Mutating a nanobody against a YlbF family regulator

The target was a YlbF family regulator from an Anaerolineae bacterium, possibly a single domain of that protein. Its site lay on helices and mixed hydrophobic side chains with polar and charged ones.

Target sequence: MYIFMGDHIEESIATKENTKDVFRAGRALGEVLVDTPIYQEFLSALKAINSDPEIQRIAAQMRSHQSALQMGIDGQKHQDELNRLQAELEALPIVQDYRQAEMKALDLFRSLDDFISQAIGFPFAHNAHRSGCSCGG

Starting binder, a nanobody of 118 residues: EVQLQASGGGLVQPGGSLRLSCAASGIIILFATMSWYRQAPGKQREVVATINFDGNTKYQDSVEGRFTISRDMAKNTVYLQMNSLKPEDTAVYFCNAEVIVPRFRNYWGQGTQVTVSS

Here is the predicted structure of the unmutated complex.
């Protein structure tokens, strides 16, 4: 019964005012979020690209060229190969599938931040960022 | 913008322990290969420990059995537990994040000094 009886309503509100309720709601939100098809498809796509043999081959070549650049050996030649390998990587259908799944997941996360931000009256995720806008880029 | 902030270094006696932390922002460490590197005075930077997306770890021979790399996804942080420390472990330790897809990228944290001295 939610009918106001003076002190009873104030007592009920006071007993619910604690940070434990906020943390519990946050955990529940996380549990719902990870169960969404959008989130699960994103994790599945990420797992697929990280185990793909063609991607692993390209990554190994990129690491080799990057190492040579750090040692100052034939810098332009190695940079050209890194650019070519990057284009090859981005053209793979499995990488394009990952990008689509990632975009959907990011849209979900941004929508969630928007809902929370509207409820509290100011940007939530931005203000939860650690101090020192030393983001450099 | 990506930041990797390494901390937890210090002075310790041989046989002692330290735990290094690398807090990441601007990337999600679950989706990166995270590594700890170290660089002793006058030497080249070398990889010490790596943890891949699937949680598989790899260690430099000289630290295997003594060091443990781990991560906390909720805090977006990677750790290096260093036990049975020896003077030859003295170095500046750096964390690294490698992302391959969609673009190949490497990010480096600032170093944290570890000194093992009797």
């Amino acid at each position: 019964m939610y009918i106001f009886m003076g002190d009873h309503i104030e007592e009920s509100i006071a007993t619910k005012e604690n940070t434990k309720d906020v943390f519990r709601a946050g955990r529940a939100l996380g549990e719902v979020l990870v169960d969404t098809p959008i989130y699960q498809e994103f994790l599945s796509a990420l797992k697929a690209i990280n185990s793909d043999p063609e991607i692993q081959r390209i990554a190994a070549q990129m690491r080799s060229h990057q190492s040579a650049l750090q040692m100052g050996i034939d810098g332009q030649k190695h940079q050209d190969e890194l650019n070519r390998l990057q284009a090859e990587l981005e053209a793979l259908p499995i990488v394009q599938d990952y990008r689509q799944a990632e975009m959907k997941a990011l849209d979900l996360f941004r929508s969630l931040d928007d809902f929370i931000s509207q409820a509290i009256g100011f940007p939530f995720a931005h203000n939860a960022h650690r101090s020192g806008c030393s983001c450099g880029g | 913008e990506v930041q990797l902030q390494a901390s937890g270094g210090g002075l310790v006696q041989p046989g002692g322990s330290l735990r290094l932390s690398c807090a990441a922002s601007g990337i999600i460490i679950l989706f990166a290969t995270m590594s700890w590197y170290r660089q002793a005075p006058g030497k080249q930077r070398e990889v010490v420990a790596t943890i891949n997306f699937d949680g598989n770890t790899k260690y430099q021979d000289s630290v295997e059995g003594r060091f443990t790399i781990s991560r906390d996804m909720a805090k977006n942080t990677v750790y290096l537990q260093m036990n049975s420390l020896k003077p030859e472990d003295t170095a500046v330790y750096f964390c690294n994040a490698e992302v391959i897809v969609p673009r190949f990228r490497n990010y480096w944290g600032q170093g944290t000094q570890v000194t093992v001295s009797s």

Numbering runs sequentially along each chain, without an antibody scheme. Every structure and outcome here reflects a prediction model's view of the interface, not a laboratory measurement.

At the start, the binder's Phe31, in the CDR1 loop, rested on target Phe42, and its Phe53, in CDR2, on Leu46, Lys47 and Asn50. CDR3 supplied the rest. Its Ile100 and Val101 sat among hydrophobic residues, Pro102 and Phe104 made backbone hydrogen bonds to target Gln86, and Glu98 and Arg103 formed salt bridges with target Arg63 and Glu90, respectively. Each trial mutated the running best, initially this design.

Trial 1 made L30Y in CDR1 and N106S in CDR3, and predicted affinity was about the same. Tyr30 reached target Leu43, where leucine had made no lasting contact, but Ser106 lost the asparagine's hydrogen bond to target Gln66. Binder Phe53 also traded Asn50 for Leu43. Gains and losses may have cancelled, and neither mutation was kept.

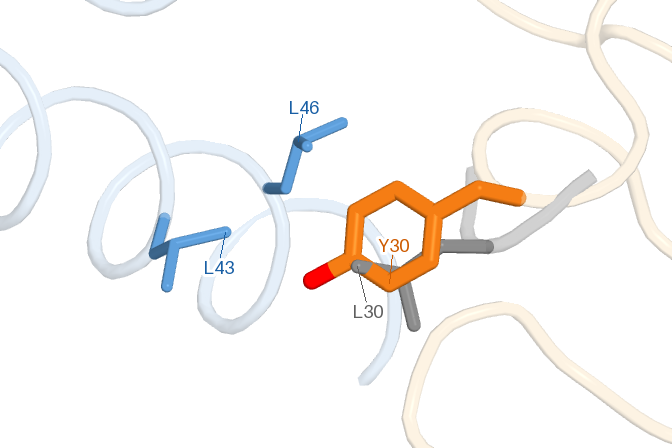
L30Y beside target Leu43 and Leu46, with the old side chain gray, the new one orange and target residues blue. Each close-up shows one of several predicted models, with close polar atoms joined by dashes; the text goes by what most predictions agree on, which may be fewer bonds.

Trial 2 tried F104Y and R105Q in CDR3, leaving the modelled interface about as good as before. Tyr104 kept the packing on target Met62 and Arg63 and the backbone bond to Gln86 but lost Gln66, while binder Ile100 picked up Ile55. Position 105 engaged nothing in either form. The added hydroxyl seemed tolerated, but the running best stayed as it was.

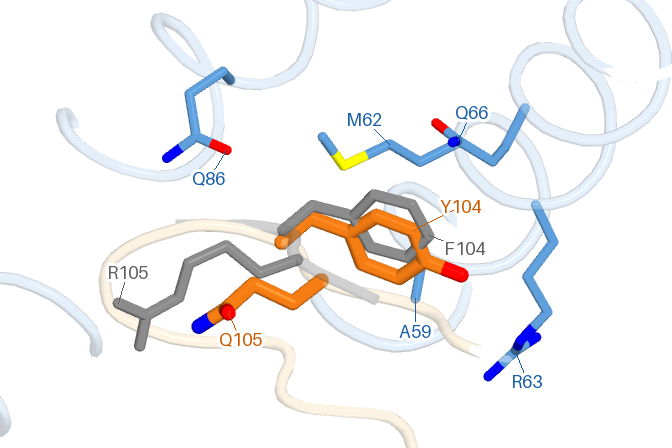
F104Y and R105Q with target Ala59, Met62, Arg63, Gln66 and Gln86.

Trial 3 combined L30V with P102L, and the variant was far less likely to bind, by the model. It could not be placed reliably, so its contacts were unknown. Pro102 had packed on target Arg99 and bonded to Gln86. Proline restricts the backbone, so replacing it may have loosened CDR3, although that mutation was not tested alone.

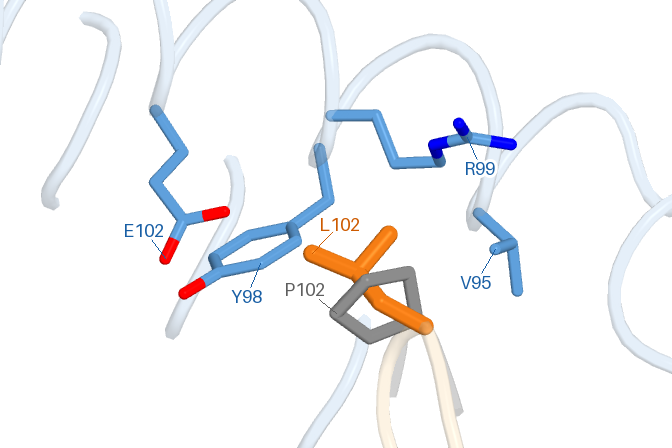
P102L with target Val95, Tyr98, Arg99 and Glu102.

Trial 4 introduced L30Y, F31L, P102S and F104G, and predicted affinity was much lower. No dependable binding arrangement emerged. The binder gave up the rings that had met target Phe42 and Met62, along with its loop proline. Lost packing and a more flexible CDR3 were both plausible causes.

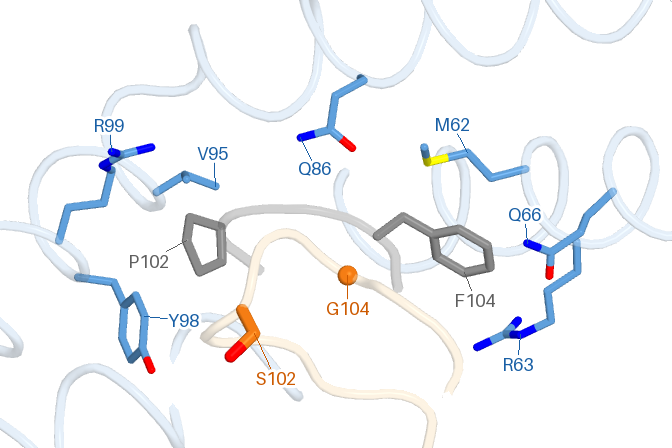
P102S and F104G, laid onto the earlier design's pose, near target Met62, Arg63, Gln86 and Arg99.

Trial 5 made L30Y, F53Q, E98Y and R103K, and the modelled interface deteriorated sharply. The binder's position became uncertain. Tyrosine could not replace the negative charge that Glu98 had offered target Arg63, glutamine was a more polar partner for target Leu46, and lysine, though positive, had less reach toward target Glu90. Any of these could have contributed.

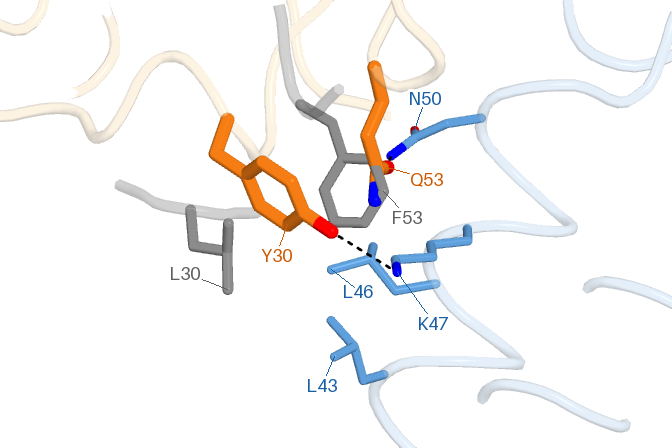
F53Q and L30Y with target Leu43, Leu46, Lys47 and Asn50.

Trial 6 brought together L30I, E98Y, P102G and F104N, a set expected to hurt greatly. The model again found no trustworthy fit. The charge facing target Arg63, the proline on Arg99 and the ring on Met62 all went at once, which probably cost CDR3 both contacts and shape.

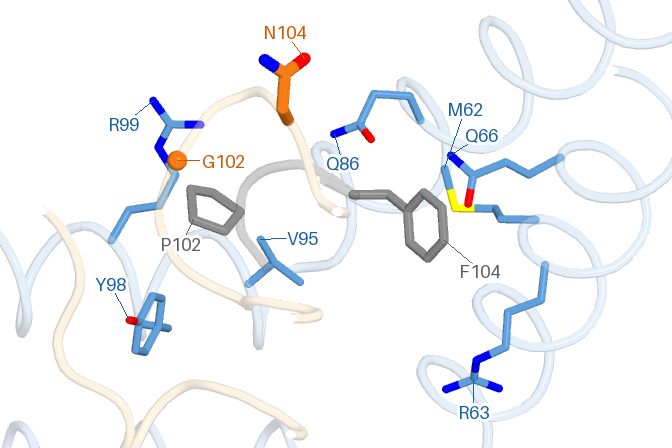
P102G and F104N, overlaid on the earlier design's pose, near target Met62, Arg63, Gln86 and Arg99.

Trial 7 tested I100F and V101I, and predicted affinity fell steeply. Ile100 had touched target Ala59 and Leu89, and Val101 had nestled among Ile49, Leu89, Val95 and Tyr98, whereas the variant had no reliable placement. Both replacements were hydrophobic but larger, suggesting that this patch had little spare room.

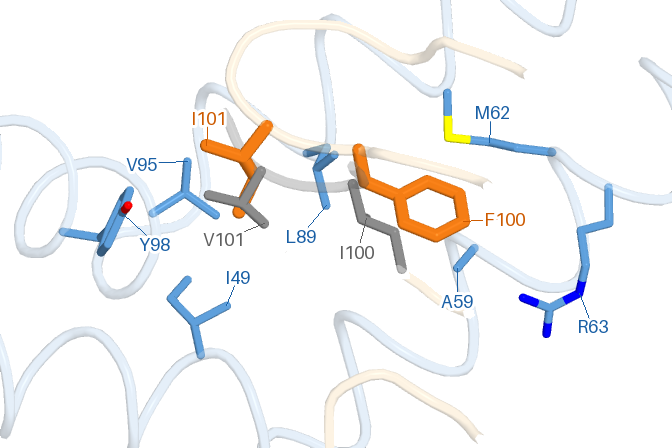
I100F and V101I among target Ile49, Ala59, Leu89, Val95 and Tyr98.

Trial 8 paired L30I with R103A, making the design less likely to bind, by the model. Its new contacts could not be read with confidence. Arg103 had packed on target Gln86 and paired with Glu90, and alanine has neither its length nor its charge. That loss seemed the likelier cause, since Leu30 had held no steady contact.

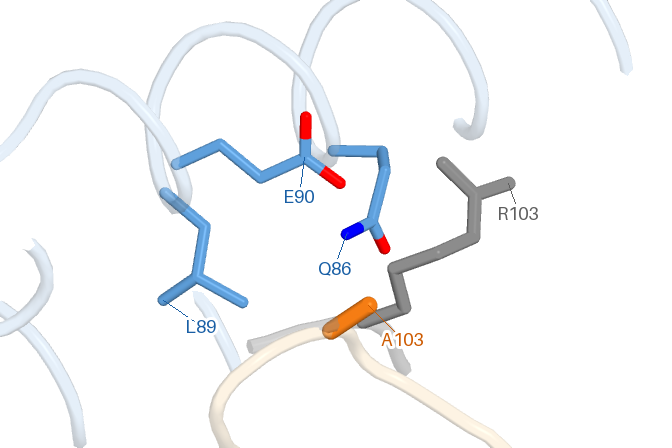
R103A with target Gln86, Leu89 and Glu90.

Trial 9 made L30R and V99K, and predicted affinity was higher. Neither old residue had engaged the target; Arg30 only grazed its Leu43, and Lys99 in CDR3 found no partner. The binder shifted, however, bringing Ile100 onto target Ile49 and Ile55 and Phe104 onto Ala59, while Pro102 lost its bond to Gln86 and its packing on Arg99. The new hydrophobic packing may have helped, but the mutated residues' own contacts did not explain the gain. This variant became the running best.

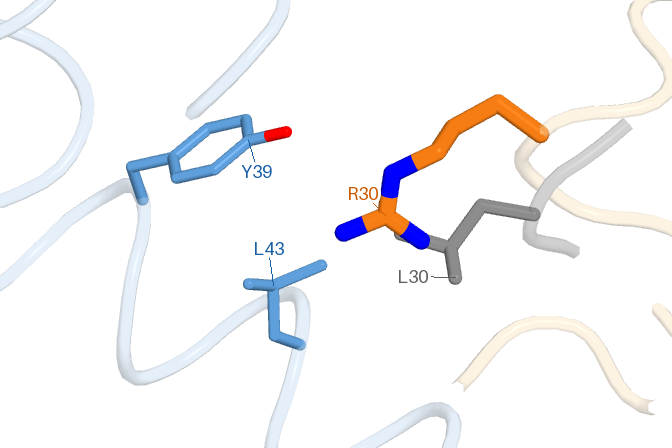
L30R with target Tyr39 and Leu43.

Trial 10 added F31Y, F53L, P102D and R103T to that design, and the modelled interface deteriorated severely. No convincing complex was predicted. Thr103 could not keep the salt bridge to target Glu90, and Asp102 put a negative charge where proline had lain near target Glu90 and Glu102. Repulsion was possible, though both rings on target Leu46 had changed too.

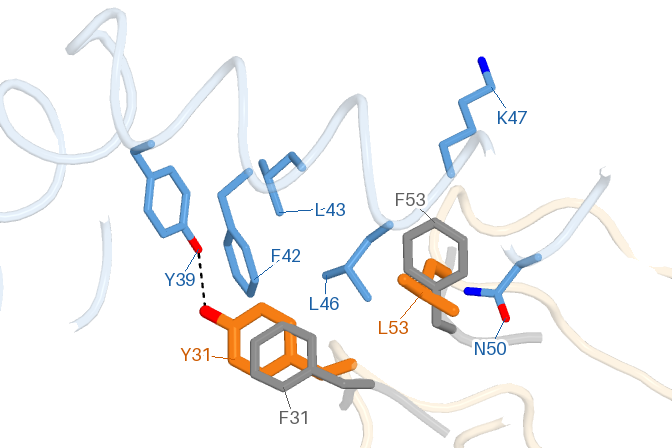
F31Y and F53L with target Phe42, Leu46, Lys47 and Asn50.

Trial 11 tried R30L, F53Y, V101L and R103G, and predicted affinity was far lower. The model could not settle on a placement. Besides undoing Arg30 and adding a hydroxyl at 53, the set removed the partner of target Glu90 and enlarged the side chain facing target Ile49, Val95 and Tyr98. Lost charge pairing and crowding were reasonable suspects.

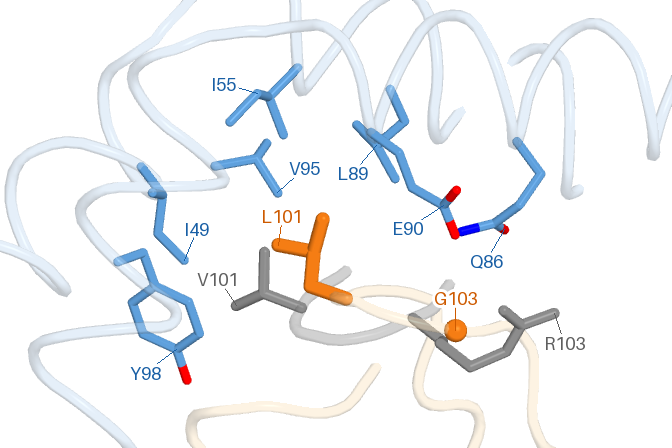
V101L and R103G with target Ile49, Gln86, Glu90, Val95 and Tyr98.

Trial 12 made F53G and R103N, which together were expected to hurt. Gly53 lost the packing on target Leu46 and Lys47 and only brushed Asn50. Asn103 hydrogen-bonded to target Gln86 but left Glu90 without its salt bridge, and binder Ile100 slipped off Ile49 and Ile55. New contacts from binder Asp54 to Lys47 and Asn50 apparently did not compensate.

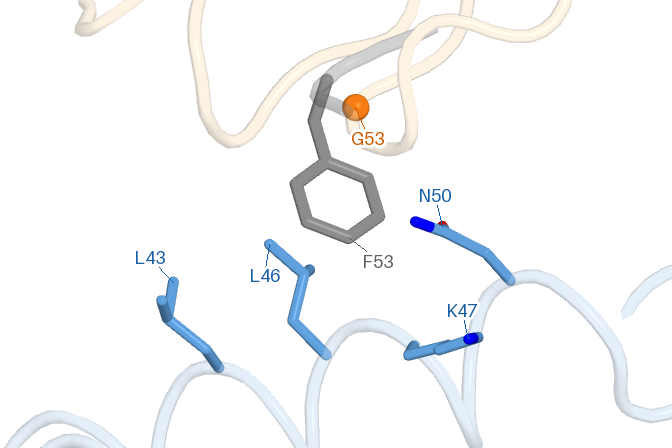
F53G with target Leu43, Leu46, Lys47 and Asn50.

Trial 13 combined I27F in CDR1 with E98D, and the design was much less likely to bind, by the model. Asp98 retained both the packing and the salt bridge with target Arg63, while position 27, previously without a partner, just skimmed target Ser134. These contacts did not account for so large a drop.

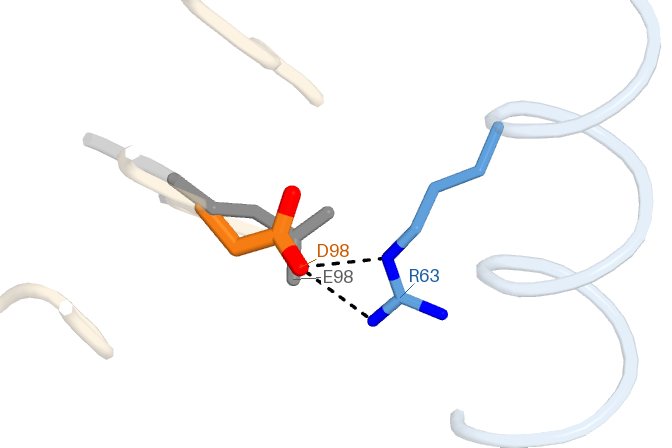
E98D beside target Arg63.

Trial 14 paired I27V with E98D, and predicted affinity was again much lower. Val27 made no lasting contact, and Asp98 still paired with target Arg63, but binder Phe31 lost Phe42. The shared E98D was the natural suspect, perhaps because a shorter acid constrained how the loop could sit. Both trials also replaced Ile27, however, so the cause stayed open.

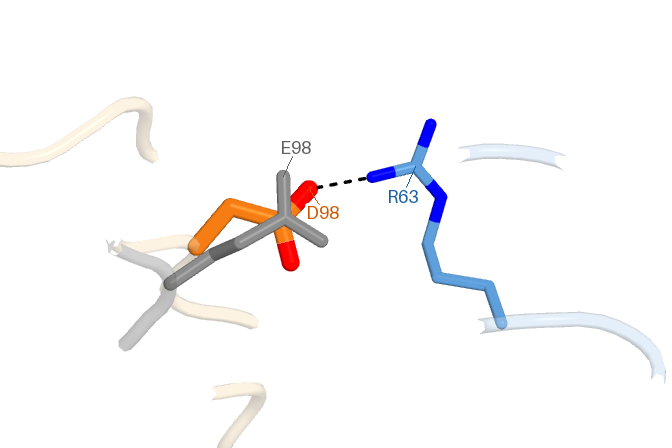
E98D facing target Arg63.

Trial 15 tested F53V and I100A, and the modelled interface deteriorated. Val53 held target Leu46 and Asn50 but lost Lys47. Ile100 had packed against target Ile49, Ile55, Ala59 and Leu89, a patch that alanine scarcely reached. Underfilling it probably mattered, even though binder Pro102 regained its contacts with Gln86 and Arg99.

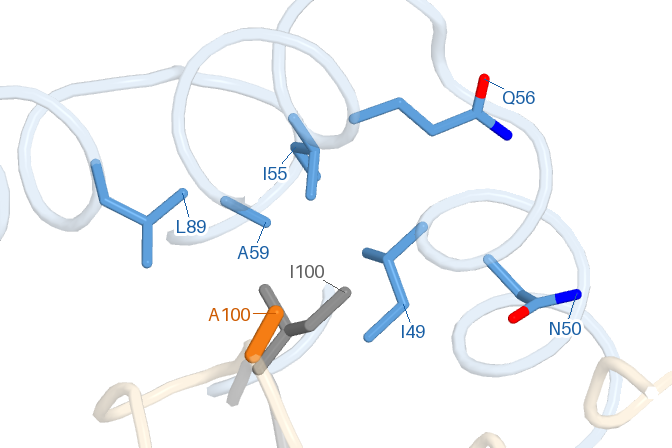
I100A with target Ile49, Ile55, Ala59 and Leu89.

Trial 16 made F104Y and N106L, and the modelled interface improved. Asn106 had by then been only lightly touching target Arg63 and Gln66, whereas leucine packed on both, plausibly against the carbon stretches of these long polar side chains. Tyr104 kept target Ala59, Met62 and the backbone bond to Gln86 but lost Arg63. Since F104Y had been part of a neutral pair in trial 2, Leu106 seemed the likelier contributor, though it was not isolated. Both mutations entered the running best.

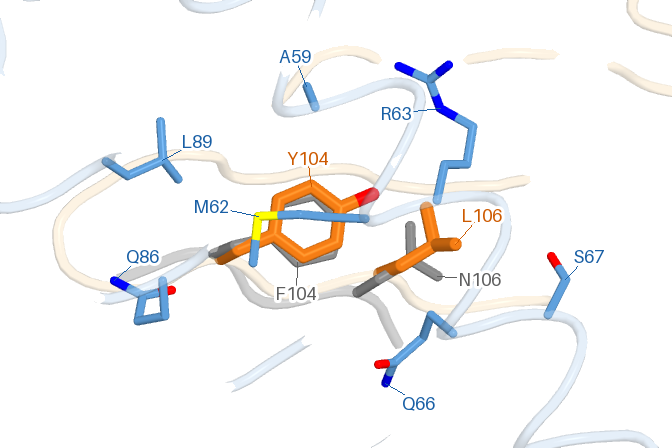
F104Y and N106L with target Ala59, Met62, Arg63, Gln66 and Gln86.

Trial 17 introduced I28Y, F31L, F53V and D54S, and the design was more likely to bind, by the model. Leu31 kept target Leu46 but released Phe42, and Val53 kept Leu46 and Asn50 but released Leu43 and Lys47. Ser54 packed on Lys47, which aspartate had only grazed, while position 28 remained without a steady contact. Elsewhere, binder Thr33 gained a hydrogen bond to target Asn50, Pro102 recovered its bond to Gln86, Val101 settled back onto Val95, and Tyr104 lost Ala59. Smaller side chains may have let CDR1 and CDR2 sit closer, but no single mutation could be credited. All four were kept.

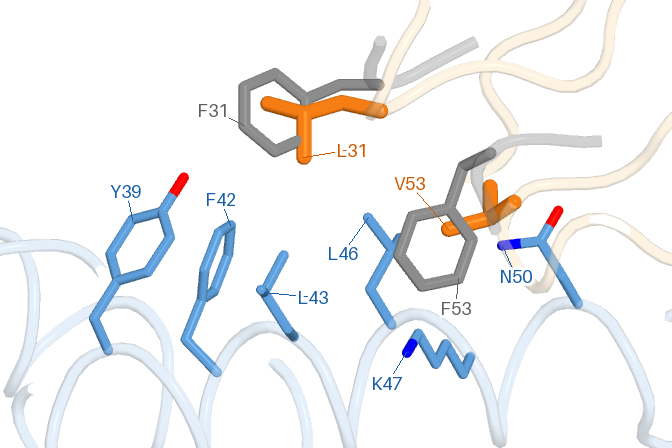
F53V and F31L with target Phe42, Leu43, Leu46, Lys47 and Asn50.

That variant was the overall best, with far higher predicted affinity than the start and a confidently modelled interface. It carried I28Y, L30R, F31L, F53V, D54S, V99K, F104Y and N106L.

Final sequence: EVQLQASGGGLVQPGGSLRLSCAASGIYIRLATMSWYRQAPGKQREVVATINVSGNTKYQDSVEGRFTISRDMAKNTVYLQMNSLKPEDTAVYFCNAEKIVPRYRLYWGQGTQVTVSS

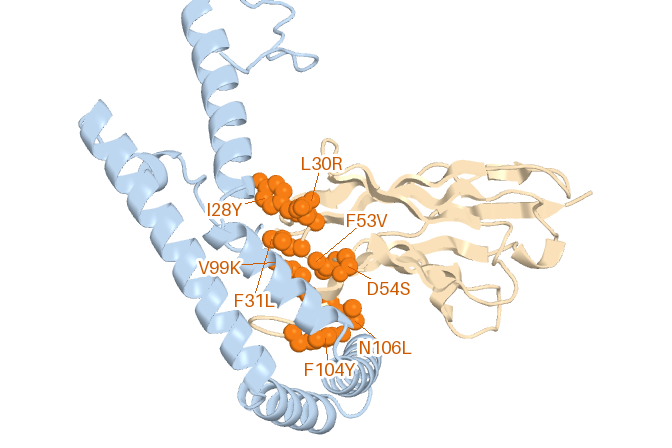
The whole final complex, with the target pale blue, the binder pale orange and side chains that differ from the start as orange spheres.

The predictions favored a binder whose CDR3 carried most of the interface. At its center, the branched hydrophobic Ile100 and Val101 fitted the target patch of Ile49, Ile55, Ala59, Leu89, Val95 and Tyr98. Long charged side chains flanked them, with binder Glu98 meeting target Arg63 and binder Arg103 meeting Glu90. Proline at 102 and an aromatic residue at 104 offered backbone hydrogen bonds to target Gln86, with the ring covering Met62. Leucine at 106 suited target Arg63 and Gln66, and the binder's framework Trp108 hydrogen-bonded to Gln70. Around target Leu46, Lys47 and Asn50, aromatic rings were not required: the model preferred a combination with aliphatic residues at binder positions 31 and 53 and small polar ones at 33 and 54.

The predictions disfavored variants that enlarged the pair at 100 and 101, shrank Ile100, replaced Pro102 or Arg103, stripped the ring from 104, or changed Glu98, even to aspartate. Because mutations always came in groups, these cautions describe patterns across the modelled variants rather than proven effects of single residues.